Designing an antibody Fv against SpoVG

The target is the bacterial putative septation protein SpoVG: MEVTEVRVFPVNEEKLKAYVTITFDDCFVVRDLKVINGNNGLFVAMPSKKRKDGTFKDTAHPLNNETRKMIEEKVLAEYEREIQRI

The starting antibody Fv is: VH: QVQLVESGGGVVRPGRSLRLSCAASGFTSNVLAQNWVRQAPGKGLEWVAYILFDGIKKYYRDSVKGRFTISRDDSKNTLYLQMNSLRTEDTAVYYCARREVEVDLEYYTQTEMVVWGLGTTVTVSS VL: DIVMTQSPLSLSVTPGEPASISCRSSQSLDTEVSKRNLDWYLQKPGHSPQLLIYLLSNRASGVPDRFSGSGSGTEYTLKISRVEAEDVGVYYCMQTFQNPLTFGQGTKLEIK

Backbone model:
Amino acid sequence: MEVTEVRVFPVNEEKLKAYVTITFDDCFVVRDLKVINGNNGLFVAMPSKKRKDGTFKDTAHPLNNETRKMIEEKVLAEYEREIQRI
Amino acid sequence: QVQLVESGGGVVRPGRSLRLSCAASGFTSNVLAQNWVRQAPGKGLEWVAYILFDGIKKYYRDSVKGRFTISRDDSKNTLYLQMNSLRTEDTAVYYCARREVEVDLEYYTQTEMVVWGLGTTVTVSS
Amino acid sequence: DIVMTQSPLSLSVTPGEPASISCRSSQSLDTEVSKRNLDWYLQKPGHSPQLLIYLLSNRASGVPDRFSGSGSGTEYTLKISRVEAEDVGVYYCMQTFQNPLTFGQGTKLEIK
Repeated sequence: MEVTEVRVFPVNEEKLKAYVTITFDDCFVVRDLKVINGNNGLFVAMPSKKRKDGTFKDTAHPLNNETRKMIEEKVLAEYEREIQRI
Repeated sequence: QVQLVESGGGVVRPGRSLRLSCAASGFTSNVLAQNWVRQAPGKGLEWVAYILFDGIKKYYRDSVKGRFTISRDDSKNTLYLQMNSLRTEDTAVYYCARREVEVDLEYYTQTEMVVWGLGTTVTVSS
Repeated sequence: DIVMTQSPLSLSVTPGEPASISCRSSQSLDTEVSKRNLDWYLQKPGHSPQLLIYLLSNRASGVPDRFSGSGSGTEYTLKISRVEAEDVGVYYCMQTFQNPLTFGQGTKLEIK
């Protein structure tokens, strides 16, 4: 299962930098990932749903740290490329 | 709609300096990178430098690195290019250009606009 | 630097006929996840450049649907399905894959 496309939709706010769509194996899409400006730099938040108690629950997420890191690296690289376009 | 107007071009001898300005007016949206692009007489387009939206990250083409400095003044909505140690090969029309984006999260679509200024002419000759 | 090579450098077209402009890069503009790293610009006579196509195939605002962009790897194409008099100018491809950003040398389109 491979990430085959990353689409970045920059919004350029103080904390929320972009929304992200990723595609797996050219056949499965996950929307509403986010690039967030955290205290220790940029990170990638998974799509989530606000629960009745005000907390957030991921609706799609990696099951291990290796996959999370791989997704984050690919998303952040594409974010940097997107913001550098003329 | 935003408009970009460059100024500060002129005729100078090699080794001298010029400072270009690019004043923005009108409505703007989400502005990302701001750029200088040049076009030598009768030639194609050549990217020179950009400054990112954070005002910190900058990049220069190798032929101008160390001689040119890109900067901006957000209070004046103005982009600058300080050009030192000018050479005859720097002769060109200089354009500022900026990319603005609007994102539609209902349809997951993006509309882009790249706004170009009118250009200001720099001539470096002996 | 990534060298962008356009072909042809000059093109003379009868109104109503199609036109095609090629752009070749000196290295792939693709990664495993990023395959849309090419834009097209048009510079009409006496004017500043204007964005025509962004992210490989998206038409900029106000650009007619007779313009289309495609390609991958090192080979990219701009097509005009039916050339009109207003399409006269110089067309540039530009890679957005890495710094420094680089343009093709331009293709001048004229009406026959």

The site spans a set of strands carrying Val6, Arg7, Phe9, Tyr19 and Arg31, a helix presenting Lys74, Glu78, Arg81, Glu82 and Gln84, and the tail residues Arg85 and Ile86. Target residues take no prefix, while H: and L: mark the antibody's heavy and light chains, each numbered sequentially. Every structure and effect described here comes from computational prediction, with nothing measured. Each variant is compared with its parent sequence, the best design up to that point.

1. Is the L:p.Asn37Tyr/L:p.Asn99Leu variant worse at binding than the starting design? No, it is predicted to be better, and it becomes the parent sequence. L:Asn37 only grazes Arg81, whereas tyrosine lies against Glu78 and Arg81 and hydrogen-bonds to Glu78. L:Leu99 gives up a hydrogen bond to Gln84. Tyrosine's longer reach is the likelier source of the gain, though the replacements are not tested separately.

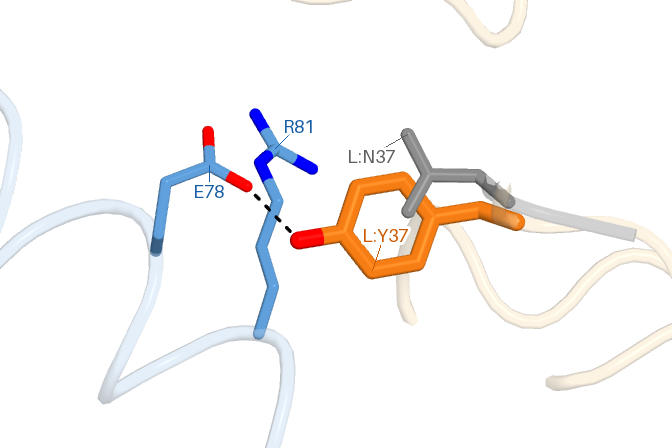
L:p.Asn37Tyr beside Glu78 and Arg81, with the old side chain in gray, the new one in orange and target residues in blue. Each close-up shows one of several predicted models, with close polar atoms joined by dashes; the text follows the consensus of the predictions, so the two can differ.

2. Does H:p.Gln110Ser/H:p.Thr111Leu/H:p.Glu112Asp compromise recognition of the target? Yes, predicted recognition suffers badly. In the parent's CDR-H3, H:Gln110 rests on Phe9 and hydrogen-bonds to Glu82, H:Thr111 makes no lasting contact, and H:Glu112 forms a salt bridge with Arg85. The variant cannot be placed reliably on the target. Serine may be too short to do glutamine's job, but any of the replacements could contribute.

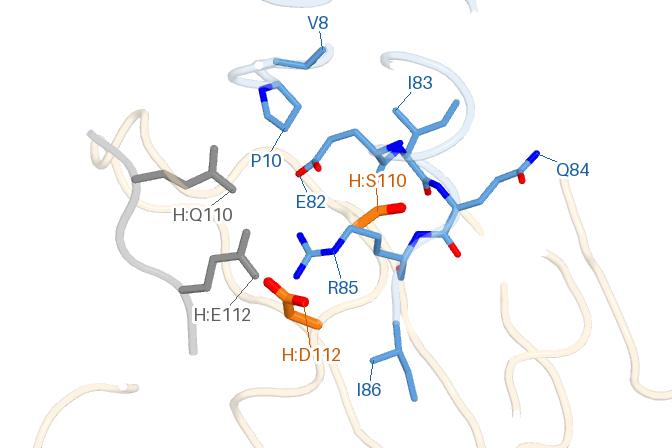
H:p.Gln110Ser/H:p.Glu112Asp laid onto the parent's pose, with Val8, Pro10 and Glu82 through Ile86.

3. If the parent sequence acquires H:p.Phe53Ala/H:p.Glu112Tyr, which way does binding move? Probably nowhere: the prediction stays about level, and the parent is kept. Alanine loses most of H:Phe53's contact with Asn12. H:Tyr112 trades the salt bridge to Arg85 for a hydrogen bond and removes a negative charge near Glu82. These changes may offset each other, or each may matter little.

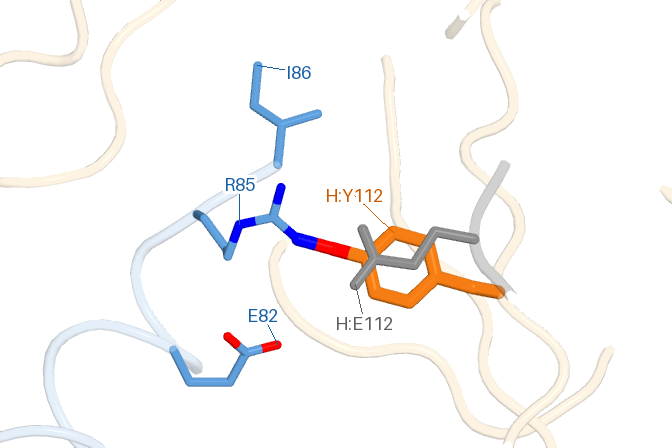
H:p.Glu112Tyr with Glu82, Arg85 and Ile86.

4. How does L:p.Thr31His/L:p.Val33Leu compare with the parent sequence in affinity? It is predicted to fall short. Histidine keeps L:Thr31's hydrogen bond to Glu78 but not its packing on the helix. L:Val33 nestles between strand and helix, pairing its backbone with that of Val6. Leucine loses that pairing and the contacts with Glu5, Lys74 and Glu78, suggesting that a longer side chain fits this space poorly.

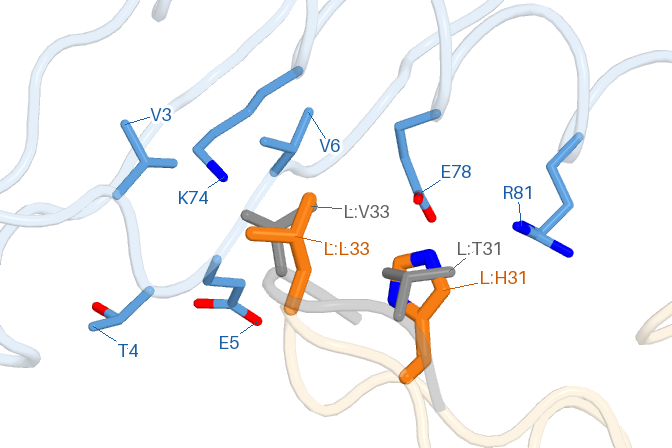
L:p.Thr31His/L:p.Val33Leu with Val3 through Val6, Lys74, Glu78 and Arg81.

5. After H:p.Ala33Lys/L:p.Phe97Leu, does the antibody bind more or less avidly? Less avidly, the prediction suggests. Where H:Ala33 just brushes Arg85, lysine lies along the tail and hydrogen-bonds to the backbone of Ile83 and Arg85. L:Leu97 still touches Arg81 but lacks L:Phe97's backbone hydrogen bond to it, and H:Tyr50 loses its bond to Gln84. Those losses may outweigh what lysine adds.

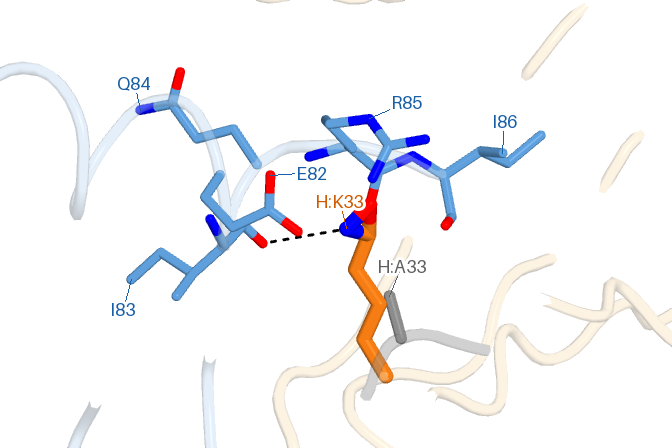
H:p.Ala33Lys with Glu82 through Ile86.

6. Is the H:p.Arg99Ser/L:p.Met94Ile variant worse at binding than the parent sequence? Yes, it is predicted to be far worse. H:Arg99 forms a salt bridge with Glu82, hydrogen-bonds to the backbone of Glu82 and Ile86, and lies against the tail, where L:Met94 also meets Ile86. No dependable bound structure emerges for the variant. Losing arginine's charge and reach is a plausible cause, although the branched isoleucine may also fit badly.

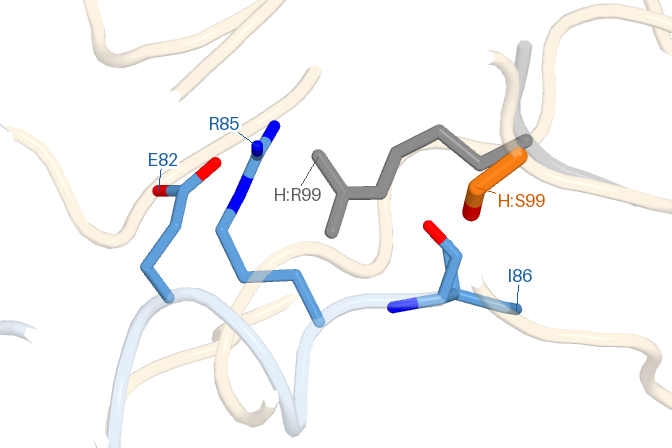
H:p.Arg99Ser laid onto the parent's pose, with Glu82, Arg85 and Ile86.

7. Does H:p.Thr109Ser/L:p.Glu32Lys/L:p.Tyr37Asp compromise recognition? Yes, modelled recognition is severely compromised. In the parent, H:Thr109 skims Phe9, L:Glu32 pairs with Lys74, and L:Tyr37 hydrogen-bonds to Glu78. The variant's placement is uncertain, but the old arrangement would put lysine near Lys74 and aspartate near Glu78, so charge repulsion is a reasonable guess.

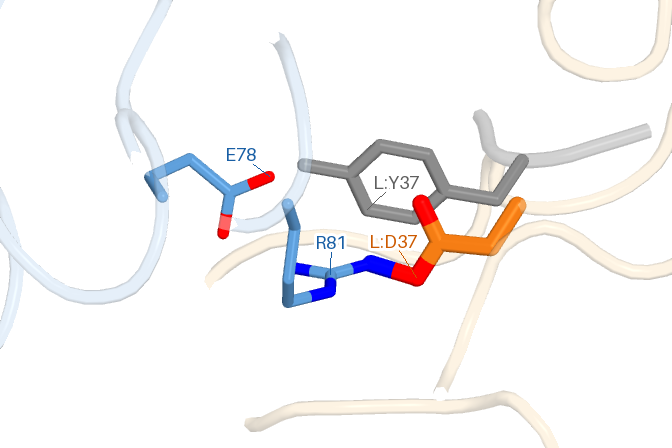
L:p.Tyr37Asp with Glu78 and Arg81.

8. Suppose the parent sequence takes on H:p.Ala33Lys/H:p.Glu112Asp/L:p.Glu32Ser: where does binding go? Upward, by prediction, and all three replacements carry forward. H:Lys33 reaches beyond alanine to hydrogen-bond with the backbone of Gln84 and Arg85; exposed carbonyls at a helix end generally suit a positive charge. The shorter H:Asp112 keeps the Arg85 salt bridge without sitting close to Glu82. L:Ser32 holds Lys74 by a hydrogen bond in place of a salt bridge. Both heavy-chain replacements also occur in losing variants, so a poor combination does not condemn each of its members.

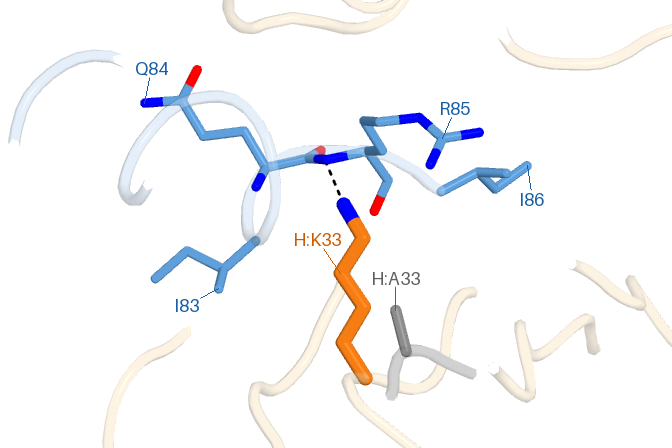
H:p.Ala33Lys with Ile83 through Ile86.

9. How does the affinity of H:p.Tyr108Asp/H:p.Val114Thr compare with that of the parent sequence? Its computed affinity is lower. H:Tyr108 lies against Phe9 and Arg31, while aspartate instead makes a salt bridge with Arg31 and a backbone hydrogen bond to Arg7. Either residue at H:114 scarcely reaches Ile86. Aromatic packing may be worth more here than a charge pair that must compete with water.

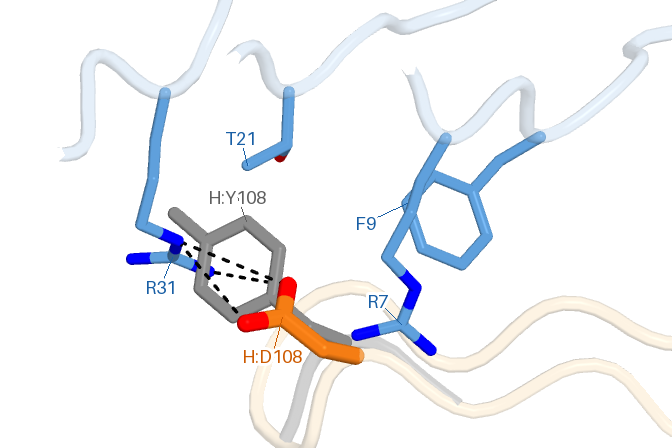
H:p.Tyr108Asp with Arg7, Phe9, Thr21 and Arg31.

10. With H:p.Leu32Asn/H:p.Asn35Tyr/L:p.Val33Tyr, does the antibody hold the target more or less tightly? Less tightly, as modelled. H:Asn32 loses leucine's contact with Pro10, and H:Tyr35 loses asparagine's contact with Ile86. L:Tyr33 preserves the backbone pairing with Val6 but touches Lys74 instead of Glu78. Elsewhere, H:Arg99 lets go of Glu82 and L:Thr31 loses its hydrogen bond to Glu78, so the added bulk may disturb neighbouring contacts.

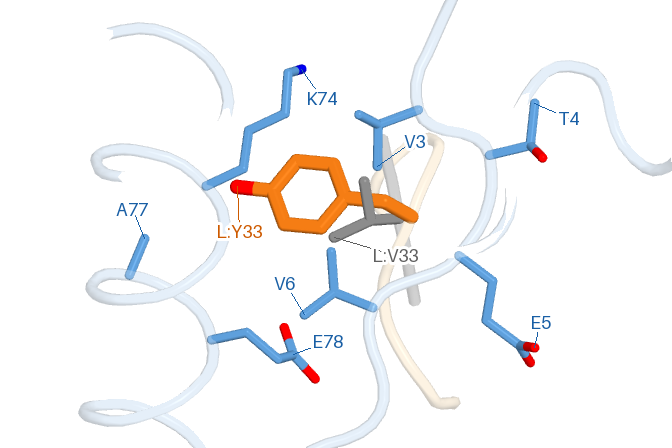
L:p.Val33Tyr with Val3 through Val6, Lys74, Ala77 and Glu78.

11. Is H:p.Asp112Glu/L:p.Ser32Lys a worse binder than the parent sequence? Yes, it is expected to be worse. Glutamate retains the Arg85 salt bridge but brings its charge near Glu82 again, and H:Gln110 loses its hydrogen bond to that residue. L:Lys32 gives up serine's bond to Lys74 and makes only glancing contact. Like charges may be to blame at either position.

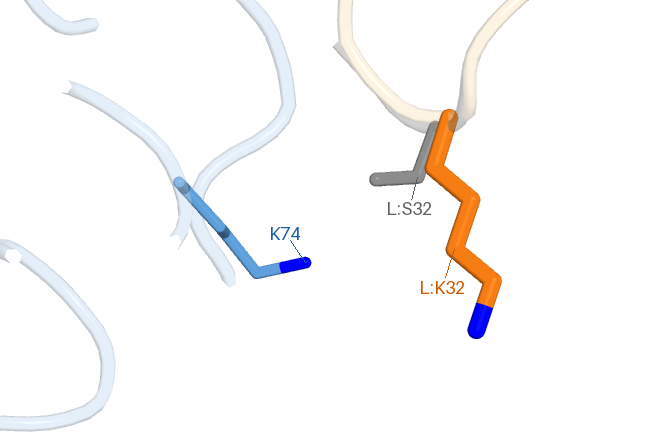
L:p.Ser32Lys with Lys74.

12. Does H:p.Val31Pro/H:p.Met113Ser impair recognition? No, predicted recognition improves, and this becomes the parent sequence. Proline loses H:Val31's backbone hydrogen bond to Asn12, and neither residue at H:113 steadily touches the target, so the local contacts do not explain the gain. Farther away, H:Tyr108 settles against Asp32, L:Tyr37 against Glu78, and the L:Phe97 backbone bonds to Gln84, perhaps through a change in loop shape.

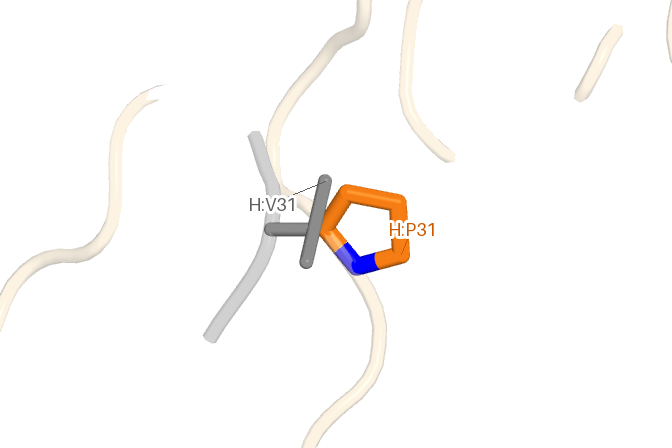
H:p.Val31Pro, with no target residue near enough to be drawn.

13. If L:p.Val33Leu/L:p.Phe97Tyr enters the parent sequence, which way does binding shift? Downward, according to the prediction. L:Tyr97 reproduces phenylalanine's contacts with Arg81 and Gln84. L:Leu33 again loses valine's backbone pairing with Val6 and its contacts with Glu5 and Glu78. The resemblance to variant 4 points toward leucine, though it is never tested alone.

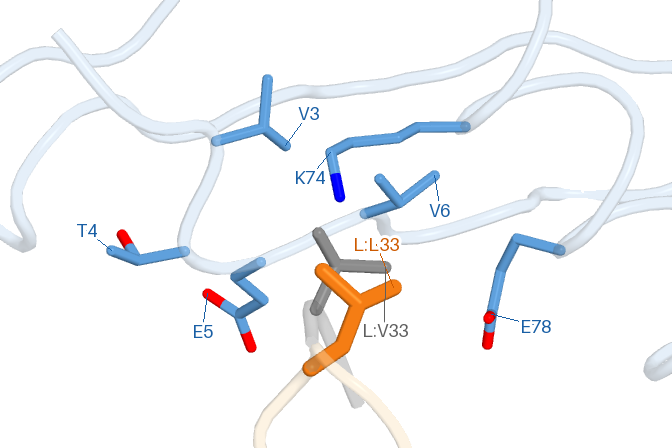
L:p.Val33Leu with Val3 through Val6, Lys74 and Glu78.

14. How does L:p.Phe97Pro/L:p.Leu101Val compare with the parent sequence? Its predicted affinity falls far short. Proline still touches Arg81 but loses the backbone hydrogen bonds to Arg81 and Gln84, plausibly because it constrains the loop and has no amide hydrogen. The shorter L:Val101 no longer rests on Ile86. CDR-L3 thus appears to loosen on both helix and tail.

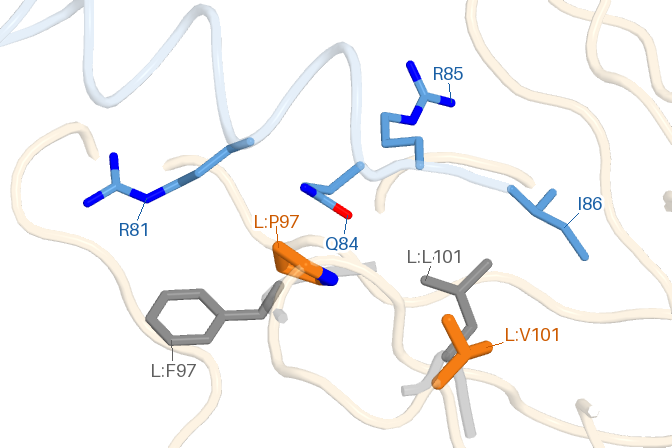
L:p.Phe97Pro/L:p.Leu101Val with Arg81, Gln84, Arg85 and Ile86.

15. After L:p.Arg36Val/L:p.Tyr37Phe, is binding more or less avid? Less avid, the modelling suggests. Valine removes a positive charge near Arg7 but also arginine's hydrogen bond to the Val6 backbone. Phenylalanine lies against Arg81 and Arg85 but has no hydroxyl for Glu78. L:Thr31 also loses Glu78, and L:Asp39 its salt bridge with Arg85. These polar contacts seem to matter more than any relief from repulsion.

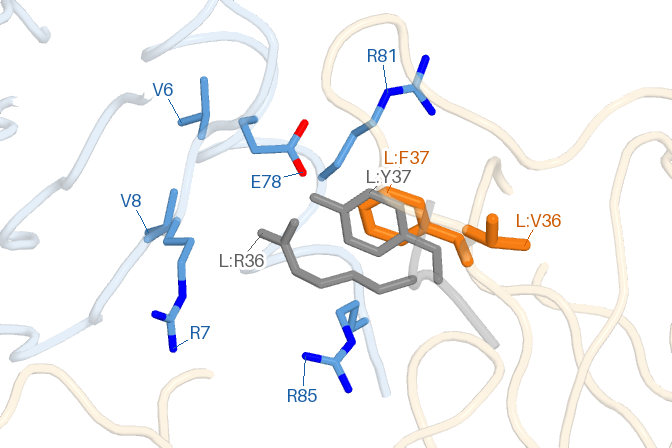
L:p.Arg36Val/L:p.Tyr37Phe with Val6 through Val8, Glu78, Arg81 and Arg85.

The best design is variant 12, which carries H:p.Val31Pro/H:p.Ala33Lys/H:p.Glu112Asp/H:p.Met113Ser and L:p.Glu32Ser/L:p.Asn37Tyr/L:p.Asn99Leu. It is predicted to bind far better than the starting design, with moderate confidence in the modelled interface.

Its sequence is: VH: QVQLVESGGGVVRPGRSLRLSCAASGFTSNPLKQNWVRQAPGKGLEWVAYILFDGIKKYYRDSVKGRFTISRDDSKNTLYLQMNSLRTEDTAVYYCARREVEVDLEYYTQTDSVVWGLGTTVTVSS VL: DIVMTQSPLSLSVTPGEPASISCRSSQSLDTSVSKRYLDWYLQKPGHSPQLLIYLLSNRASGVPDRFSGSGSGTEYTLKISRVEAEDVGVYYCMQTFQLPLTFGQGTKLEIK

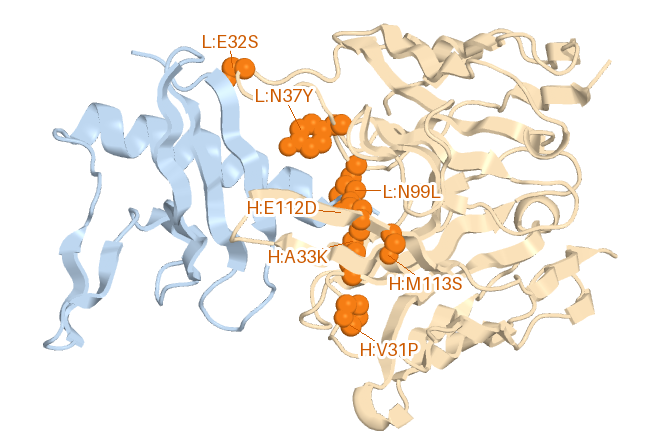
The whole final complex, with the target in pale blue, the antibody in pale orange and side chains that differ from the start as orange spheres.

What does SpoVG want from a binder? At the tail, the predictions favor long, positive side chains, H:Arg99 and H:Lys33, that reach the target's backbone. They favor acids at H:112 and L:39 facing Arg85, and hydrophobic L:Met94 and L:Leu101 around Ile86. Along the helix, they favor hydroxyl groups at L:31 and L:37 for Glu78, glutamine at H:110 for Glu82, and a backbone at L:97 free to hydrogen-bond. On the strands, they favor compact L:Val33 and long, polar L:Arg36 beside Val6, with aromatic H:Tyr108 across Phe9 and Arg31.

Because the replacements come in groups, each preference is an inference. With that caution, the predictions argue against larger residues at L:33, lysine facing Lys74, losing the tyrosine at L:37 or H:108, proline at L:97, and shortening H:Arg99, H:Gln110 or L:Leu101.